The target is a PilN domain-containing protein from Hyphomicrobiales.

Target sequence: GGQGGGLVAALERRKREVPATVLVLEALSQVLPDDTYVTELQMEGDRVEVAGVSREAAALVRLLEQSRQFAEATFVAPTTRAAGEAGERFHISARILLPMEVAR

Starting minibinder sequence: QEEYPNLAAAFLVEFAKSKLLSKEKKEKAFEFIKEFSPEAAELFKFFVENFSEEFFKRLANLFHPGAKIILSPEEEERQKEFIEFLKKNQ

Backbone model:
Amino acid sequence: GGQGGGLVAALERRKREVPATVLVLEALSQVLPDDTYVTELQMEGDRVEVAGVSREAAALVRLLEQSRQFAEATFVAPTTRAAGEAGERFHISARILLPMEVAR
Amino acid sequence: QEEYPNLAAAFLVEFAKSKLLSKEKKEKAFEFIKEFSPEAAELFKFFVENFSEEFFKRLANLFHPGAKIILSPEEEERQKEFIEFLKKNQ
Repeated sequence: GGQGGGLVAALERRKREVPATVLVLEALSQVLPDDTYVTELQMEGDRVEVAGVSREAAALVRLLEQSRQFAEATFVAPTTRAAGEAGERFHISARILLPMEVAR
Repeated sequence: QEEYPNLAAAFLVEFAKSKLLSKEKKEKAFEFIKEFSPEAAELFKFFVENFSEEFFKRLANLFHPGAKIILSPEEEERQKEFIEFLKKNQ
């Protein structure tokens, strides 16, 4: 958001020229809540695997599914408790969706 | 195609974690990356030129200090070299 549409639109156009793999960093920063952090990231092709710790790990798949940047989100392994903290360790796999000029 | 998007992502995360966000440090990081991969360097440049300091701070906070982007063994060597470069340029 912010101050004007022209500057935002120009940046969004340039993002279409960037590999989706690198844009996943922005997407994760936008989608993952503040009580979540990443300990491991793997990206191949149009898939990403994210491991980390979250206070509400069960909600993360839904957040990724809501985002438009990700689909087919699933836990790769059961969540477990983080040692000494009130967080849960998670490992999620998701497909990266590219923004495209398609009929909506 | 010989670009390395995963390596570029790893470089961006390590750069964000270094907190060395001055223009001089961005330029030095770009030149280091360029020696290995012009394609990765251009991706790095795109982010440092078009994304705010708030984005990089968010990225640094999102990735745990010991966090790791999974790479091939050869890419891991380049990441280690970049981490050492960043430490020397604090």

All structures and outcomes below are computational predictions, and none rests on a binding measurement.

## Variant 1: positions 43, 62 and 64

Together, L43V, L62I and H64P are predicted to make the binder bind the target better. In helix 3, the smaller V43 keeps target V22 but leaves V18 and P19. In helix 4, I62 retains target S29 and V38, including a backbone hydrogen bond to V38, but releases L28 and L32. Loop residue P64 still rests on target Y37, losing T39 and a backbone bond to V38. These losses do not explain the gain, though proline may stiffen the loop. All three mutations pass into the current lead.

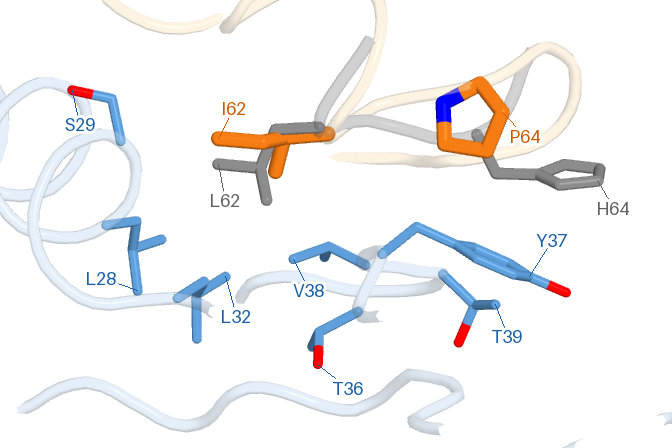
L62I and H64P near target S29, Y37 and V38, with old side chains gray, new ones orange and target residues blue. Here and below, any dashes link polar atoms that lie close in one sampled model; the text goes by what most predictions agree on, which may be fewer bonds.

## Variant 2: positions 58, 59 and 69

Carrying R58E, L59E and I69V, the binder is expected to attach far less firmly, and no reliable pose emerges. In the current lead, R58 forms a salt bridge with target D34 and hydrogen bonds to the backbone of S29 and L32, while L59 and I69 cover target L25 and L41. The glutamates plausibly set like charges together and bury a charge against leucine. The lead is unchanged.

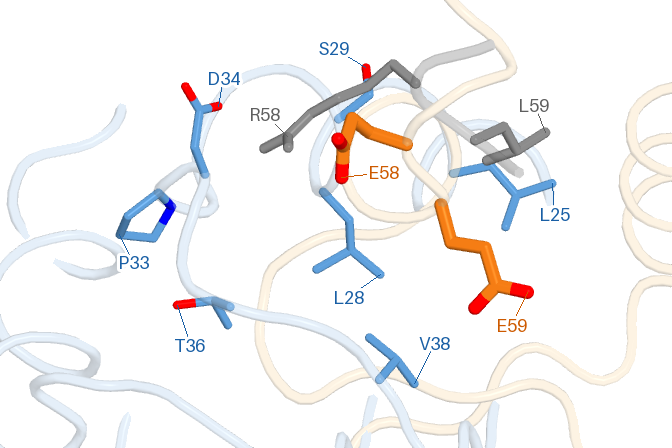
R58E and L59E laid onto the earlier pose, near target L25, S29 and D34.

## Variant 3: position 68

K68R probably makes no appreciable difference to predicted binding. This loop residue pairs with target strand residues T39 and L41 through backbone hydrogen bonds. Arginine preserves both and adds packing and a salt bridge with target E40, but an exposed ion pair may gain little over contact with water. The lead keeps K68.

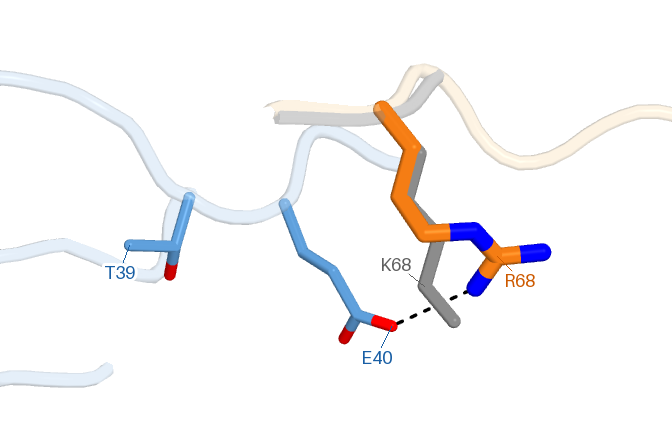
K68R beside target T39 and E40.

## Variant 4: positions 61, 67 and 68

N61D, A67G and K68V weaken predicted binding to the target. Position 61 only grazes target Y37 in either form. Glycine removes the methyl group that A67 sets against target T39, and V68, although it lies against target V38, T39 and E40, loses the backbone bond to T39. Binder F63 and I69 also leave target L41. The pairing along the strand appears to loosen, and the variant is discarded.

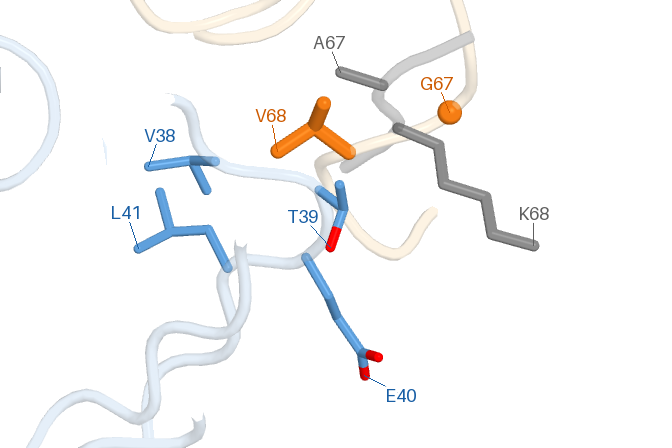
K68V and A67G along target V38 to L41.

## Variant 5: positions 12, 62 and 69

Per the model, L12F, I62Q and I69L probably lower affinity sharply. In helix 1, the bulkier F12 loses target L25 and merely brushes V22. Q62 keeps its backbone bond to target V38 but trades packing on S29 and V38 for a hydrogen bond to S29, while L69 still meets target L41. Lost nonpolar contact is a likely cost, though no one mutation can be blamed. None is retained.

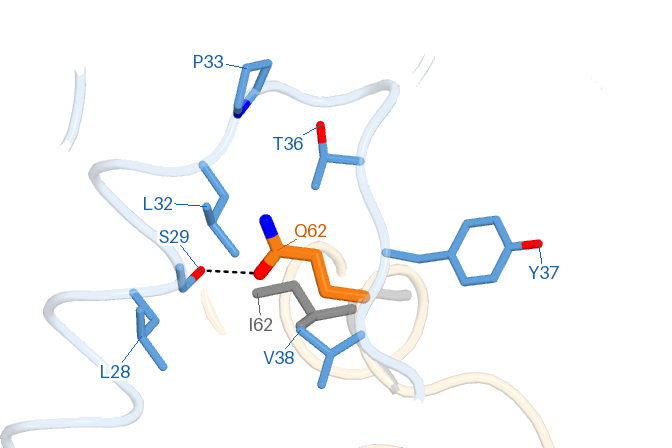
I62Q near target S29 and V38.

## Variant 6: positions 58, 59 and 70

R58N, L59G and I70N are predicted to make the binder bind much worse, leaving its placement uncertain. Asparagine lacks the reach and charge that R58 offers target D34. Glycine removes the cover on target L25 and may destabilize helix 4. I70, which lies across target E40 and Q42 and bonds to the L41 backbone, becomes polar. Any of these could contribute, and the current lead stands.

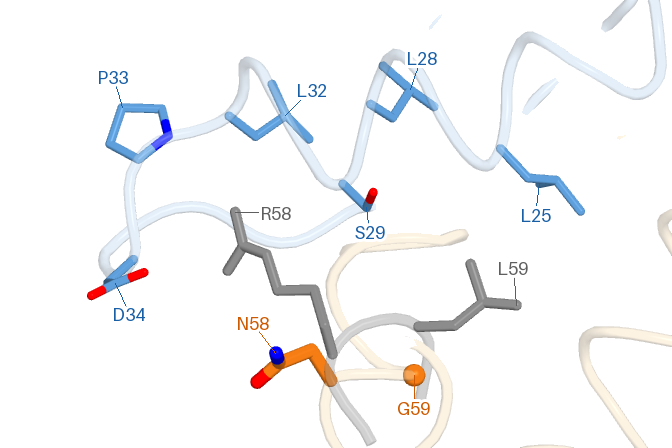
R58N and L59G laid onto the earlier pose, near target L25, S29 and D34.

## Variant 7: position 42

Carrying E42R, the binder is expected to attach more firmly. E42, in helix 3, forms a salt bridge with target R14, whereas R42 only skims target E17, so direct contacts do not explain the gain. Elsewhere, binder P5 exchanges packing on target P19 for a backbone hydrogen bond to T21, against which binder N6 and A9 now settle. Binder L12 leaves target L25, and F46 leaves target V18. Giving up the ion pair may let helix 1 seat more favorably. This variant becomes the current lead.

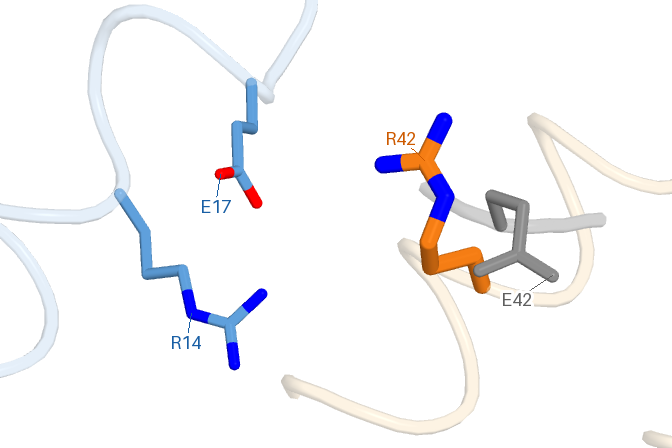
E42R near target R14 and E17.

## Variant 8: positions 12, 20 and 62

L12I, L20I and I62L probably leave predicted binding about where it is. Binder residue 12 moves from target V22 to L25, and residue 20 has no lasting target contact either way. Leucine at 62 regains target L28 and L32. Binder E2 gains hydrogen bonds to target A20 and T21, while N6 and A9 lose their packing on T21. These exchanges seem to balance, and the lead is kept.

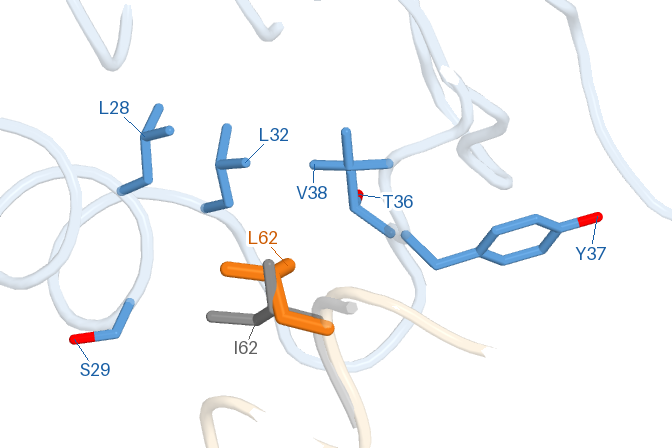
I62L among target L28, S29, L32 and V38.

## Variant 9: positions 12, 46 and 64

L12V, F46L and P64A leave predicted binding essentially unchanged, although the pose shifts. V12 meets target L25 instead of V22, and L46, in helix 3, exchanges target L11 and R14 for L7 and P19. A64 keeps target Y37 and, having the amide hydrogen that proline lacks, restores the backbone bond to V38. Smaller nonpolar residues seem tolerable in this combination, but are not adopted.

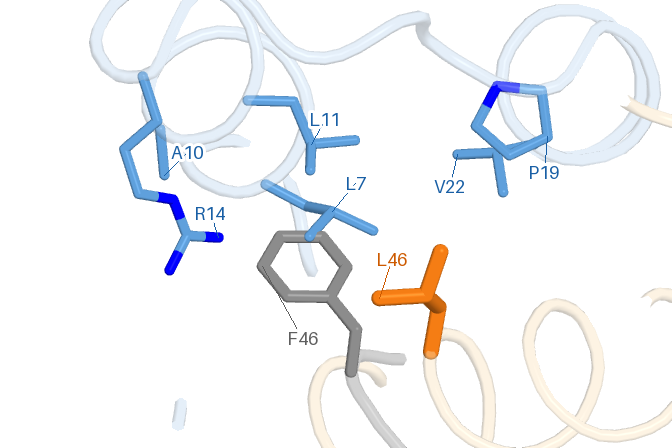
F46L near target L7, L11, R14 and P19.

## Variant 10: position 69

Per the model, I69Y probably lowers affinity greatly. I69 sits against target L41, which tyrosine scarcely reaches. Binder F63 also loses L41, and F51 and R58 lose their packing on target L11 and S29, despite some new contacts elsewhere. As the only mutation, it suggests that a large ring with a hydroxyl fits poorly at this nonpolar site. I69 stays.

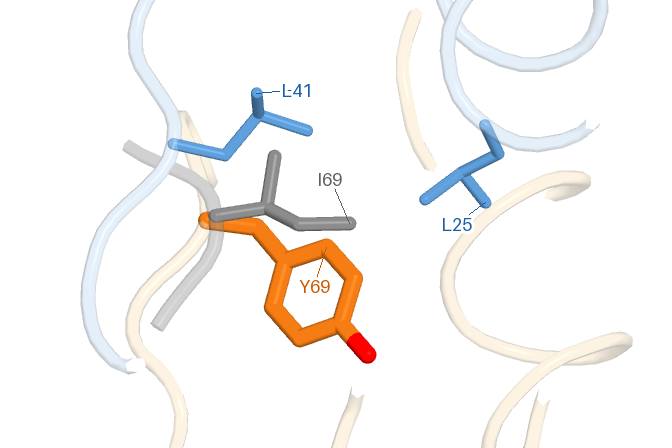
I69Y near target L25 and L41.

## Variant 11: positions 43, 62 and 67

V43I, I62L and A67V are predicted to make the binder bind far worse. In the current lead, V43 touches target V18, P19 and V22; isoleucine loses V18. L62 again adds target L28 and L32, V67 adds target V38, and binder F51 leaves target L11. Since I62L also occurs in the neutral variant 8, the added bulk at 43 or 67 is more suspect, although the contacts do not explain so large a drop. The variant is set aside.

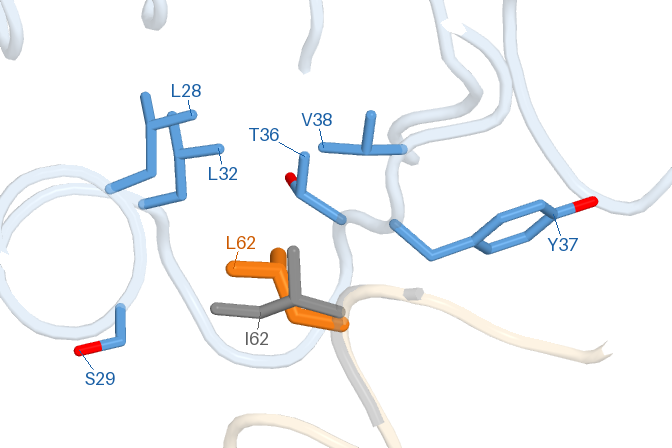
I62L beside target L28, S29, L32 and V38.

## Variant 12: positions 12, 46 and 67

Carrying L12I, F46Y and A67V, the binder is expected to attach less firmly. The pose shifts, with Y46 on target V18 and V22 instead of L11 and R14. I12 moves to target L25, and V67 touches target V38 as well as T39. L12I appears tolerated in variant 8, which points toward the added hydroxyl at 46 or the branching at 67. The lead remains as it is.

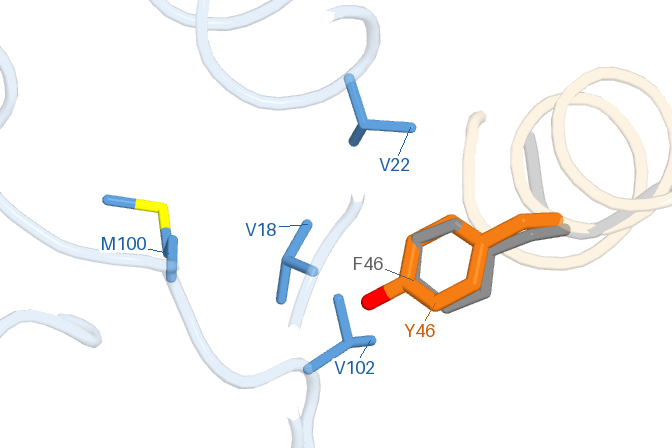
F46Y near target V18 and V22, with the old binder laid onto the new pose.

## Variant 13: positions 1, 66 and 67

Q1S, G66P and A67V probably impair predicted binding severely. The binder's first residue holds no stable contact before or after. P66, like glycine, only grazes target T39, and V67 loses the packing that alanine has there. Binder F63 leaves target L41, and P5 loses its bond to target T21. Proline and valine restrict the backbone and may distort the loop leading to the strand. None is carried forward.

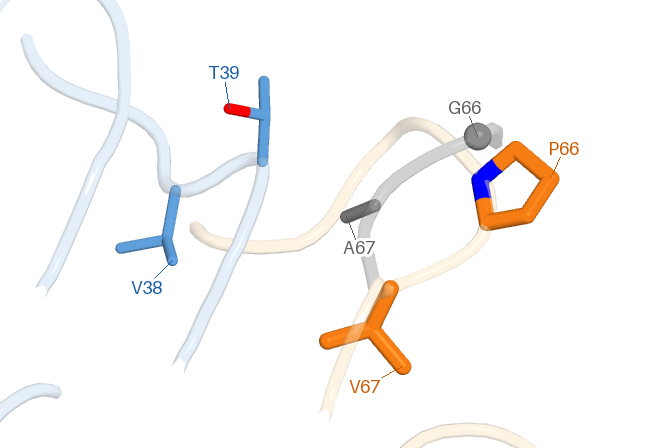
A67V and G66P beside target V38 and T39.

## Variant 14: position 50

N50L weakens predicted binding to the target. N50, in helix 3, rests on target L7, but leucine finds no steady partner, and neighboring binder F51 loses target L11. Greater hydrophobicity apparently does not help when the side chain fails to fit, even beside target leucines. The lead keeps N50.

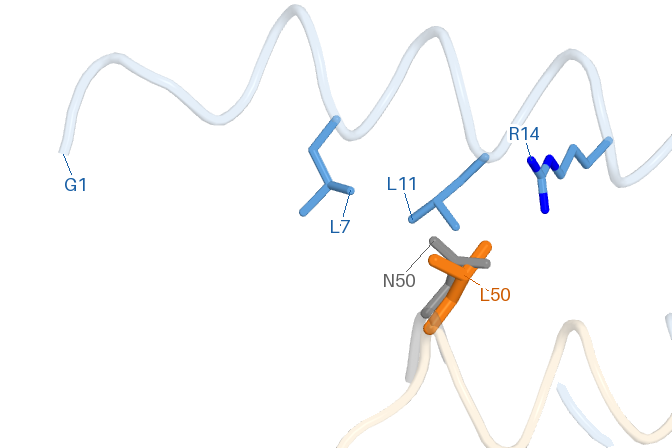
N50L near target L7, L11 and R14.

## Variant 15: positions 30, 67 and 69

Per the model, F30Y, A67V and I69Y probably lower affinity substantially. Position 30, in helix 2, has no consistent target contact in either form. V67 adds target V38, but Y69 again hardly meets target L41, and binder I62 loses its packing on V38. I69Y causes a large predicted loss by itself, so it may suffice to explain this one. The current lead is retained.

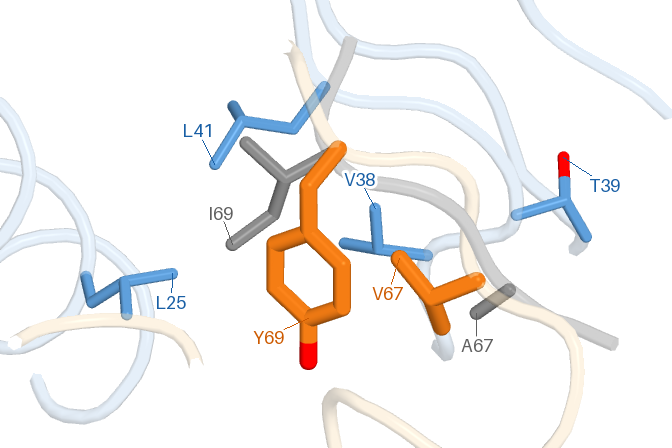
A67V and I69Y near target V38, T39 and L41.

## Variant 16: positions 5, 6 and 66

P5T, N6D and G66N are predicted to make the binder bind much worse. Just before helix 1, T5 loses the backbone bond to target T21 and only brushes P19, while D6 replaces packing on T21 with a hydrogen bond. N66 remains marginal to target T39. Helix 1 may be unseated, or the loop may need glycine at 66; the variant cannot separate these effects and is not adopted.

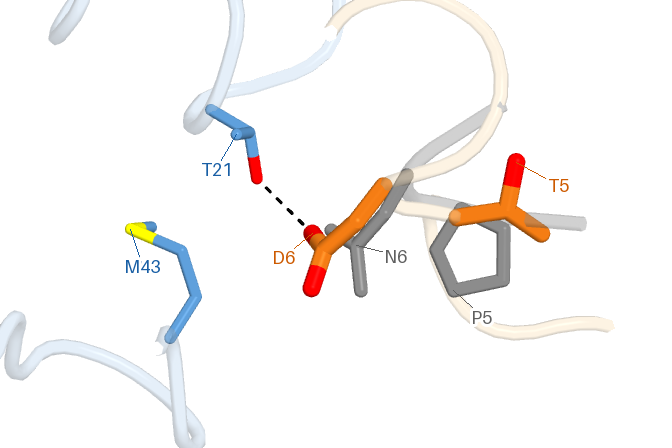
P5T and N6D near target T21 and M43.

## What the target asks of a binder

The best design is variant 7, which carries L43V, L62I, H64P and E42R and is predicted to bind far better than the start, with a confidently modelled interface.

Final sequence: QEEYPNLAAAFLVEFAKSKLLSKEKKEKAFEFIKEFSPEAARVFKFFVENFSEEFFKRLANIFPPGAKIILSPEEEERQKEFIEFLKKNQ

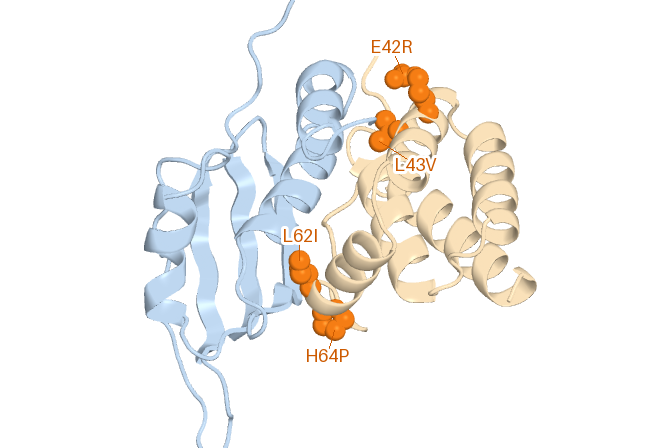
The final complex, with the target pale blue, the binder pale orange and side chains that differ from the start as orange spheres.

The predictions favor nonpolar cover over the target's helical face. Binder A9, V13, L59 and F63 surround target L25, while L12, V43 and F47 meet target V22. Binder F46 and F51 reach target L11, and P5, N6 and A9 sit against target T21. Single mutations support arginine over glutamate at binder position 42 and asparagine over leucine at 50.

Along the target strand, the predictions favor backbone pairing from binder I62 to target V38, and from K68 and I70 to target T39 and L41. Isoleucine suits position 69 against target L41, where tyrosine is strongly disfavored. Lysine and arginine serve equally at 68, and either isoleucine or leucine appears acceptable at 62.

Evidence from combined mutations is less specific. It favors keeping the positive R58 opposite target D34, the nonpolar L59 against target L25, and the small G66 and A67 near target T39, since every variant that alters them fares worse. Across these predictions, an added contact or salt bridge is no guarantee of improvement, and mutations that disturb the strand pairing or the packing on target L25 and L41 call for the most caution.